# Swapping side chains on a minibinder for a *Digitaria exilis* protein

Let's begin with a tryptophan. It sat on a helix of our target, a reverse transcriptase zinc-binding domain-containing protein from *Digitaria exilis*, and offered its broad ring to an 84-residue helical minibinder.

Here is the target: MHLLFSCPFAQACWIYLGVLWDLSLHFDIMILRVRESFGSIIFREVIIMAMWSIWTHRNSIIFDGGSLSFMLWRRSFIEGMNSVILRVKPIMKDKINLWLSSLL

And here is the starting binder: DPFEEAEEFLEDLKQVYITLVKTGGLTKEEIESWRDILMEILKKILKRLKKHAKKSDDDKKKVKRFEKRIERFEKELEELKKLA

Modelled complex:
Amino acid sequence: MHLLFSCPFAQACWIYLGVLWDLSLHFDIMILRVRESFGSIIFREVIIMAMWSIWTHRNSIIFDGGSLSFMLWRRSFIEGMNSVILRVKPIMKDKINLWLSSLL
Amino acid sequence: DPFEEAEEFLEDLKQVYITLVKTGGLTKEEIESWRDILMEILKKILKRLKKHAKKSDDDKKKVKRFEKRIERFEKELEELKKLA
Repeated sequence: MHLLFSCPFAQACWIYLGVLWDLSLHFDIMILRVRESFGSIIFREVIIMAMWSIWTHRNSIIFDGGSLSFMLWRRSFIEGMNSVILRVKPIMKDKINLWLSSLL
Repeated sequence: DPFEEAEEFLEDLKQVYITLVKTGGLTKEEIESWRDILMEILKKILKRLKKHAKKSDDDKKKVKRFEKRIERFEKELEELKKLA
């Protein structure tokens, strides 16, 4: 069912990141299509952190209450990306920082 | 069901990683770096599920099952590393 890719909240998050999934494709082909269209090797980190932050946000609503919030998700996503920056080589850090600065 | 969503997340994460390895999208160094990132994410999910499972024996069983799946995934990552 791939809720992290298909639910309306998740779709809004992916659109914001410039990632468009073609859910009619087999999962592996879907991933390869996005790798090509995203055009940067950092797509790997972006996808992982988006999946994590979307899951975490949905999970917190289920357990702690409240409603889905794009702004809270975005904060959590950016925090996750900043944590990844601490673990990667300088060239990847520069690419991630440049990409993050391009987001609204 | 948050436990079912966690199981789905783990499977999706595994498929992303496997796809990248099978298509030559990761160097040996990147395979190791990605392994560390993936395991940290899964451990954070496990910690969160454990926190929320304290109220139910059924939930504790689901958490144990998820933990075992993480352990199996870690072994799979180590085997992929040996083949690379």

That tryptophan was the target's W52. Beside it lay W55 and I48, in a greasy stretch bordered by charged residues, and the binder's first two helices lay along this surface. Everything here, structures and binding effects alike, was estimated by computation and has not been tested experimentally.

A script chose the swaps, always in the binder, and each design was built on the running best and compared with it.

## Design 1: I45→W

The binder's I45, on its second helix, rested against the target's W52 and W55. With tryptophan in its place, the modelled interaction got weaker. The new ring kept both partners and reached the target's T56 and N59, but the binder's E5 and E8 lost hydrogen bonds. The extra bulk probably nudged the first helix out of position, so we stayed with the starting binder.

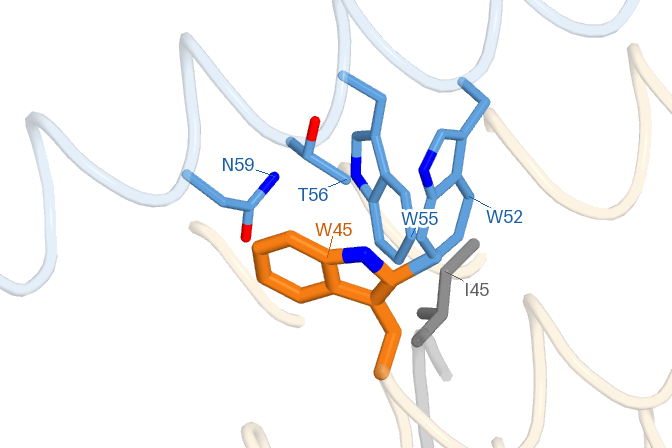
I45→W beside the target's W52, W55, T56 and N59, with the old side chain gray, the new one orange and target residues blue. Only one of the repeated predictions is pictured each time, with dashes for its possible hydrogen bonds; some don't hold up in repeat predictions, and the text doesn't count them.

## Design 2: F9→S and H52→I

On the first helix, the binder's F9 nestled among the target's L4, M51, W52 and W55. On the second, its H52 touched the target's F63. Swapping both left the modelled interaction far weaker, and the binder could no longer be placed reliably. I suspect the loss of the phenylalanine, since small, polar serine cannot fill a greasy pocket, but neither swap was tried alone.

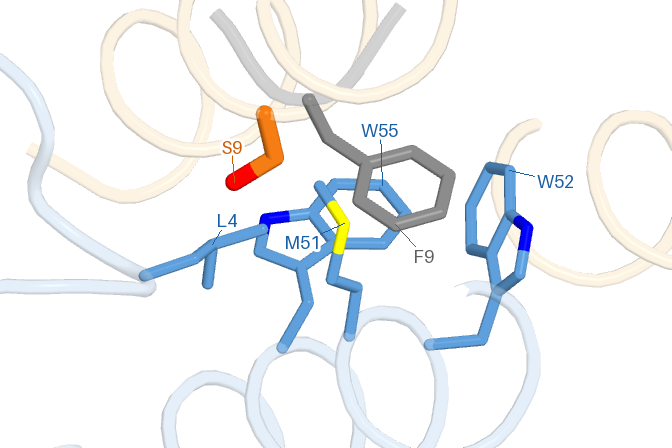
F9→S with the target's L4, M51, W52 and W55.

## Design 3: T23→A

Near the end of the first helix, the binder's T23 leaned on the target's L32 and hydrogen-bonded to R35. Alanine made the modelled interaction stronger and gave us a new running best. A23 only grazed those residues, while the binder's L20 picked up the target's I31. Perhaps the smaller side chain let the helix settle more snugly, which was worth more than threonine's hydrogen bond.

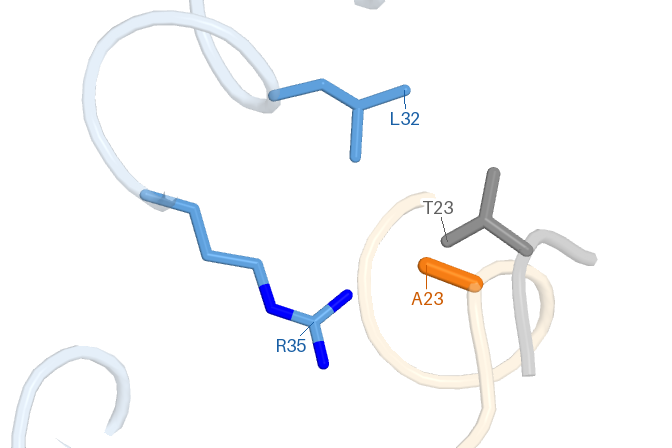
T23→A with the target's L32 and R35.

## Design 4: Q15→R

The binder's Q15 lay against the target's F27. When it became arginine, the modelled interaction held level. R15 kept that contact and added a salt bridge to the target's D28. Why no gain? An exposed charge pair has to compete with water and often earns little. The running best kept its glutamine.

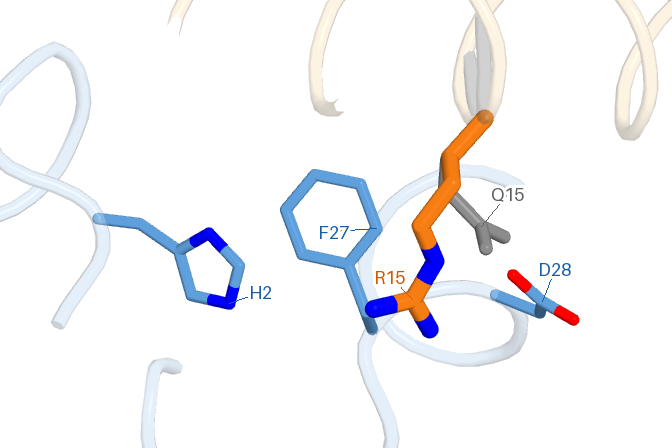
Q15→R with the target's H2, F27 and D28.

## Design 5: A6→R and E29→D

The binder's A6, on the first helix, sat against the target's W55, and its E29, on the second, just brushed K89. Here the modelled interaction weakened sharply. R6 reached the target's W55, F63 and N59, D29 had no lasting partner, and the binder's P2, E8 and D12 all lost contacts. A long arginine may have crowded a spot suited to alanine, although the two swaps cannot be separated.

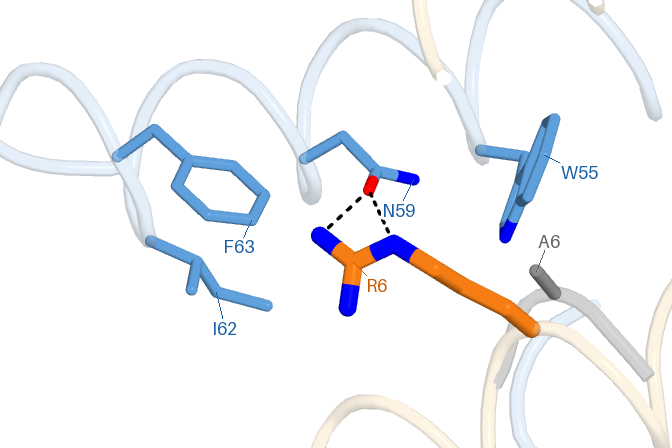
A6→R with the target's W55, N59, I62 and F63.

## Design 6: E30→D and I41→M

Both positions lay on the binder's second helix, where E30 had no regular partner at this stage and I41 touched the target's W52. The pair strengthened the modelled interaction and became the running best. D30 merely skimmed the target's K89, but M41 spread across I48, M49 and W52. Long, flexible methionine seemed to fit this hydrophobic patch well, though the aspartate may also have contributed.

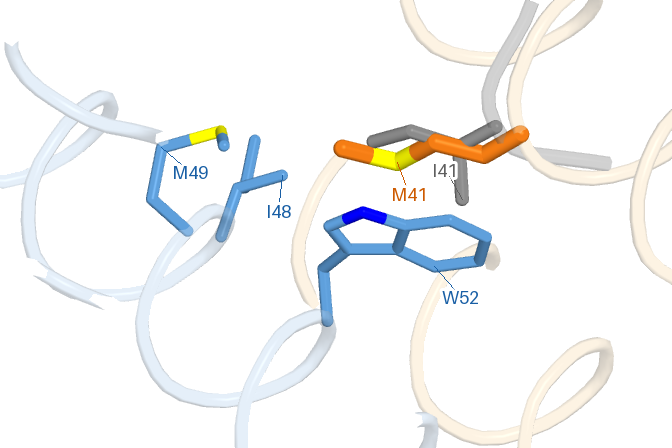
I41→M with the target's I48, M49 and W52.

## Design 7: L20→T

Back on the first helix, the binder's L20 met the target's I31, F43 and R44. Threonine left the modelled interaction much as it was, and we kept leucine. T20 held on to F43 alone, but the binder's Y17 and A23 gained contacts with the target's R44 and R35, respectively. These neighbours may have made up the difference.

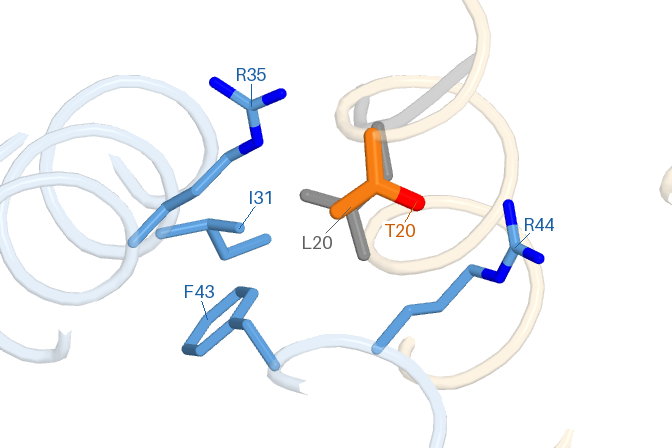
L20→T with the target's I31, R35, F43 and R44.

## Design 8: P2→A

At the start of the first helix, the binder's P2 touched the target's I62 and F63. With alanine there, the modelled interaction was essentially unchanged. A2 retained F63 and let go of I62, suggesting that little depended on the proline ring. The running best stood.

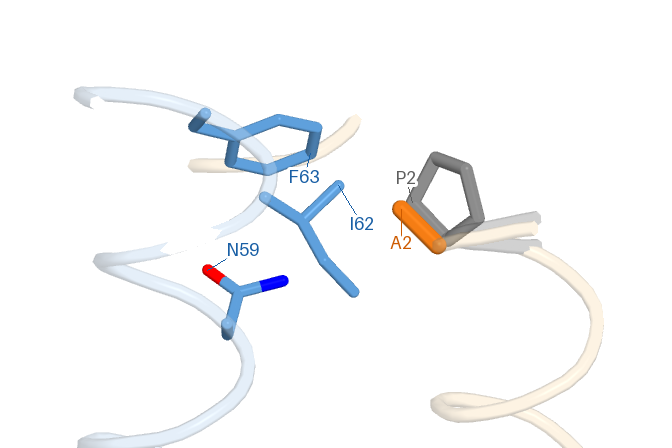
P2→A with the target's N59, I62 and F63.

## Design 9: V21→A

The binder's V21, late in the first helix, made no consistent contact with the target. Trimming it to alanine produced a stronger modelled interaction, and this design took over as the running best. A21 itself scarcely reached the target's R44, but the binder's Y17 now lay against R44 and I48, and its A23 against R35. The benefit was probably indirect, with less bulk letting nearby side chains settle.

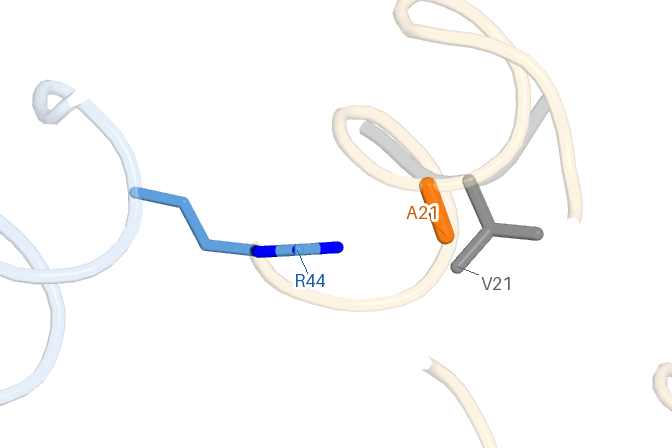
V21→A with the target's R44.

## Design 10: P2→V

By now the binder's P2 touched only the target's F63. Valine brought no appreciable change in the modelled interaction, so proline stayed. V2 traded F63 for I62, and one small hydrophobic contact at this edge was apparently as good as another.

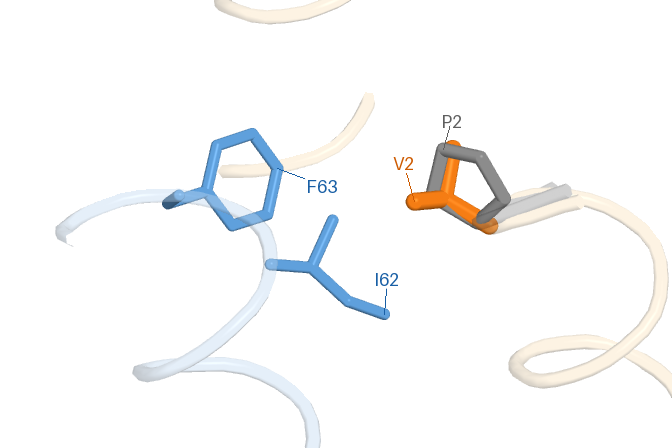
P2→V with the target's I62 and F63.

## Design 11: P2→V and W34→L

This design combined valine at the binder's P2, beside the target's F63, with leucine at its W34, which covered the target's E45 and I48 from the second helix. The modelled interaction became much weaker. V2 touched I62 and F63, while L34 met R44 and E45 but lost I48. Since the valine alone had been neutral, W34→L was the likely cause. Leucine presumably could not cover as much surface as the broad ring.

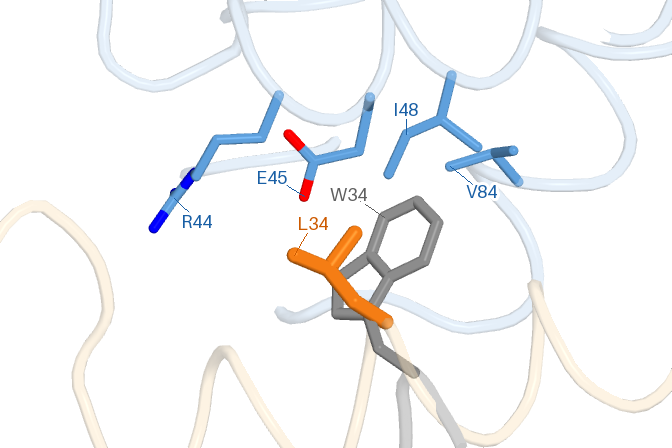
W34→L with the target's R44, E45, I48 and V84.

## Design 12: L26→M

In the loop between the first two helices, the binder's L26 had no persistent contact with the target. The modelled interaction stayed about the same with methionine. M26 found no partner either, as you might expect of a similar greasy side chain away from the interface, and it was not kept.

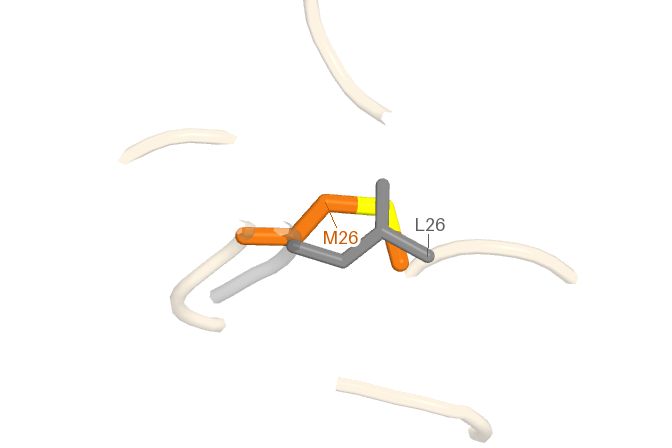
L26→M, with no target residue near enough to be drawn.

## Design 13: M41→V

The binder's M41 spanned the target's I48, M49 and W52. Putting valine there weakened the modelled interaction greatly. V41 reached only W52, as isoleucine had, and the binder's V16 and Y17 lost contacts too. This swap came alone, so it supported our earlier inference that the patch suited a long side chain better than a short, branched one.

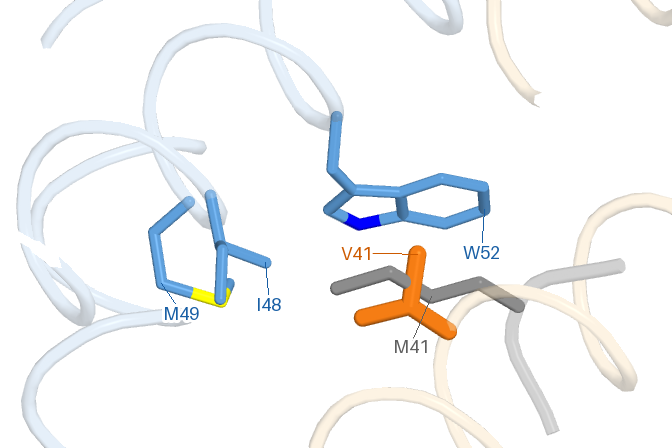
M41→V with the target's I48, M49 and W52.

## Design 14: E40→D

On the second helix, the binder's E40 formed a salt bridge with the target's R87. Shortening it to aspartate made no real difference to the modelled interaction. D40 kept the bridge, probably because the flexible arginine could meet either acid. Glutamate remained in the running best.

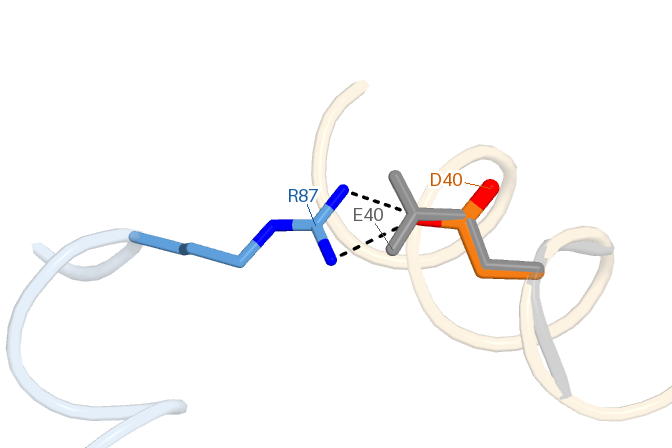
E40→D with the target's R87.

## Design 15: D12→L

The binder's D12, on the first helix, hydrogen-bonded to the target's H2 and also touched F5 and F27. Leucine left the modelled interaction at about the same strength and was not carried forward. L12 touched the same residues without the hydrogen bond, and the binder's E5 and E8 lost polar contacts. A better match to the aromatic rings may have offset those losses.

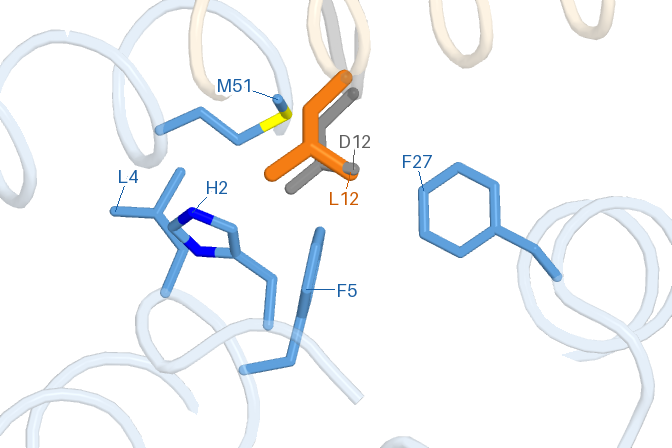
D12→L with the target's H2, L4, F5, F27 and M51.

## Design 16: D12→L and L26→M

Here the binder's D12, beside the target's H2, F5 and F27, was swapped along with the uninvolved loop residue L26. Again the modelled interaction hardly moved. L12 additionally reached the target's L4, M26 stayed clear, and the binder's E5 again lost its polar links. The same trade of polar for greasy contacts seemed to apply, and the running best remained.

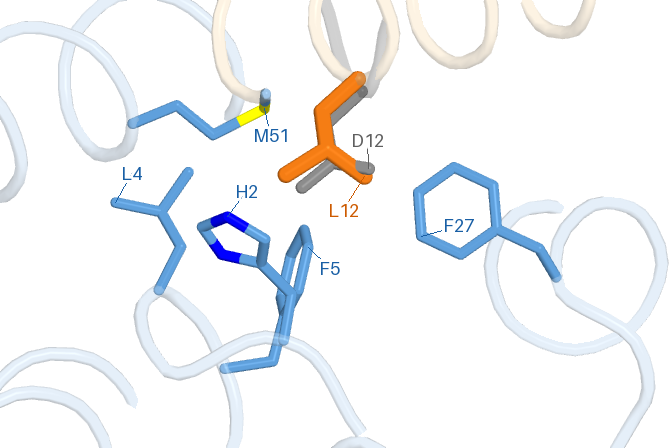
D12→L with the target's H2, L4, F5, F27 and M51.

## Design 17: L26→M and E40→D

The binder's L26, without a partner, was swapped together with its E40, which was paired with the target's R87. The modelled interaction came out comparable to the running best. D40 preserved the salt bridge and M26 now touched the target's R44, while the binder's A23 slipped off R35. These small shifts at the rim may simply have cancelled.

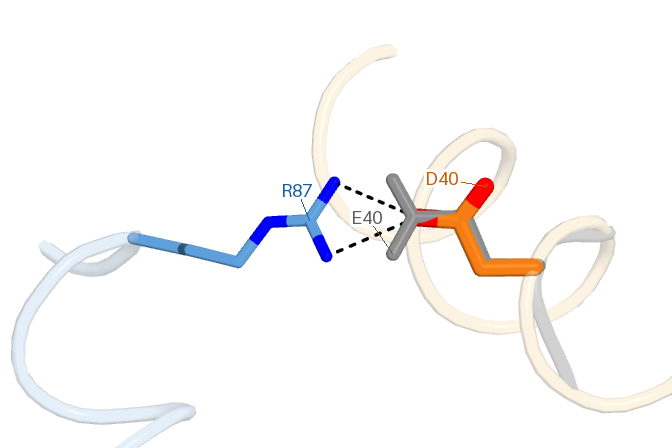
E40→D with the target's R87.

## What this target wants from a binder

The overall best was design 9, carrying V21→A, T23→A, E30→D and I41→M. Its modelled interaction was far stronger than the starting binder's, and its interface was predicted with confidence.

Here is its sequence: DPFEEAEEFLEDLKQVYITLAKAGGLTKEDIESWRDILMEMLKKILKRLKKHAKKSDDDKKKVKRFEKRIERFEKELEELKKLA

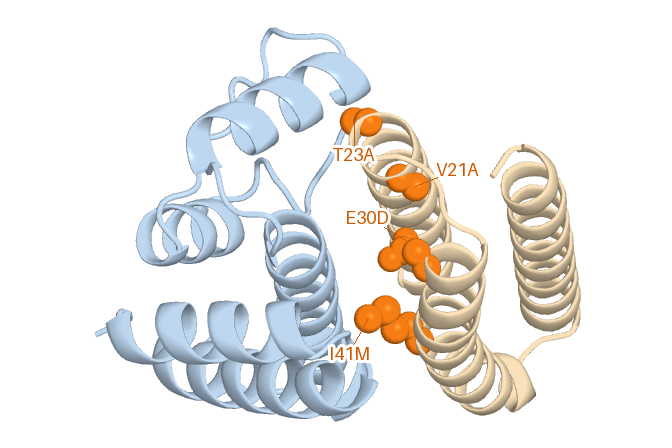
The final complex, with the target pale blue, the binder pale orange and the side chains that differ from the start as orange spheres.

So what did the predictions favor? Above all, they favored well-fitted hydrophobic side chains over the target's I48, W52 and W55. On the binder, that meant long methionine at 41, broad tryptophan at 34, isoleucine rather than tryptophan at 45 and, probably, phenylalanine at 9. Near the target's R35 and R44, they favored small alanines at binder positions 21 and 23.

Around that core, the binder's E5, D30 and E40 paired with the target's R58, R44 and R87, respectively, and its R48 with D64. Yet an added salt bridge from position 15 brought no predicted gain, and binder positions 2, 12, 20, 26 and 40 also tolerated the swaps tried alone.

The predictions argued against shrinking the binder's large core residues, and against adding bulk beside the target's W55, at binder position 45 and possibly 6. They favored side chains that filled the greasy patch while leaving both helices room to settle.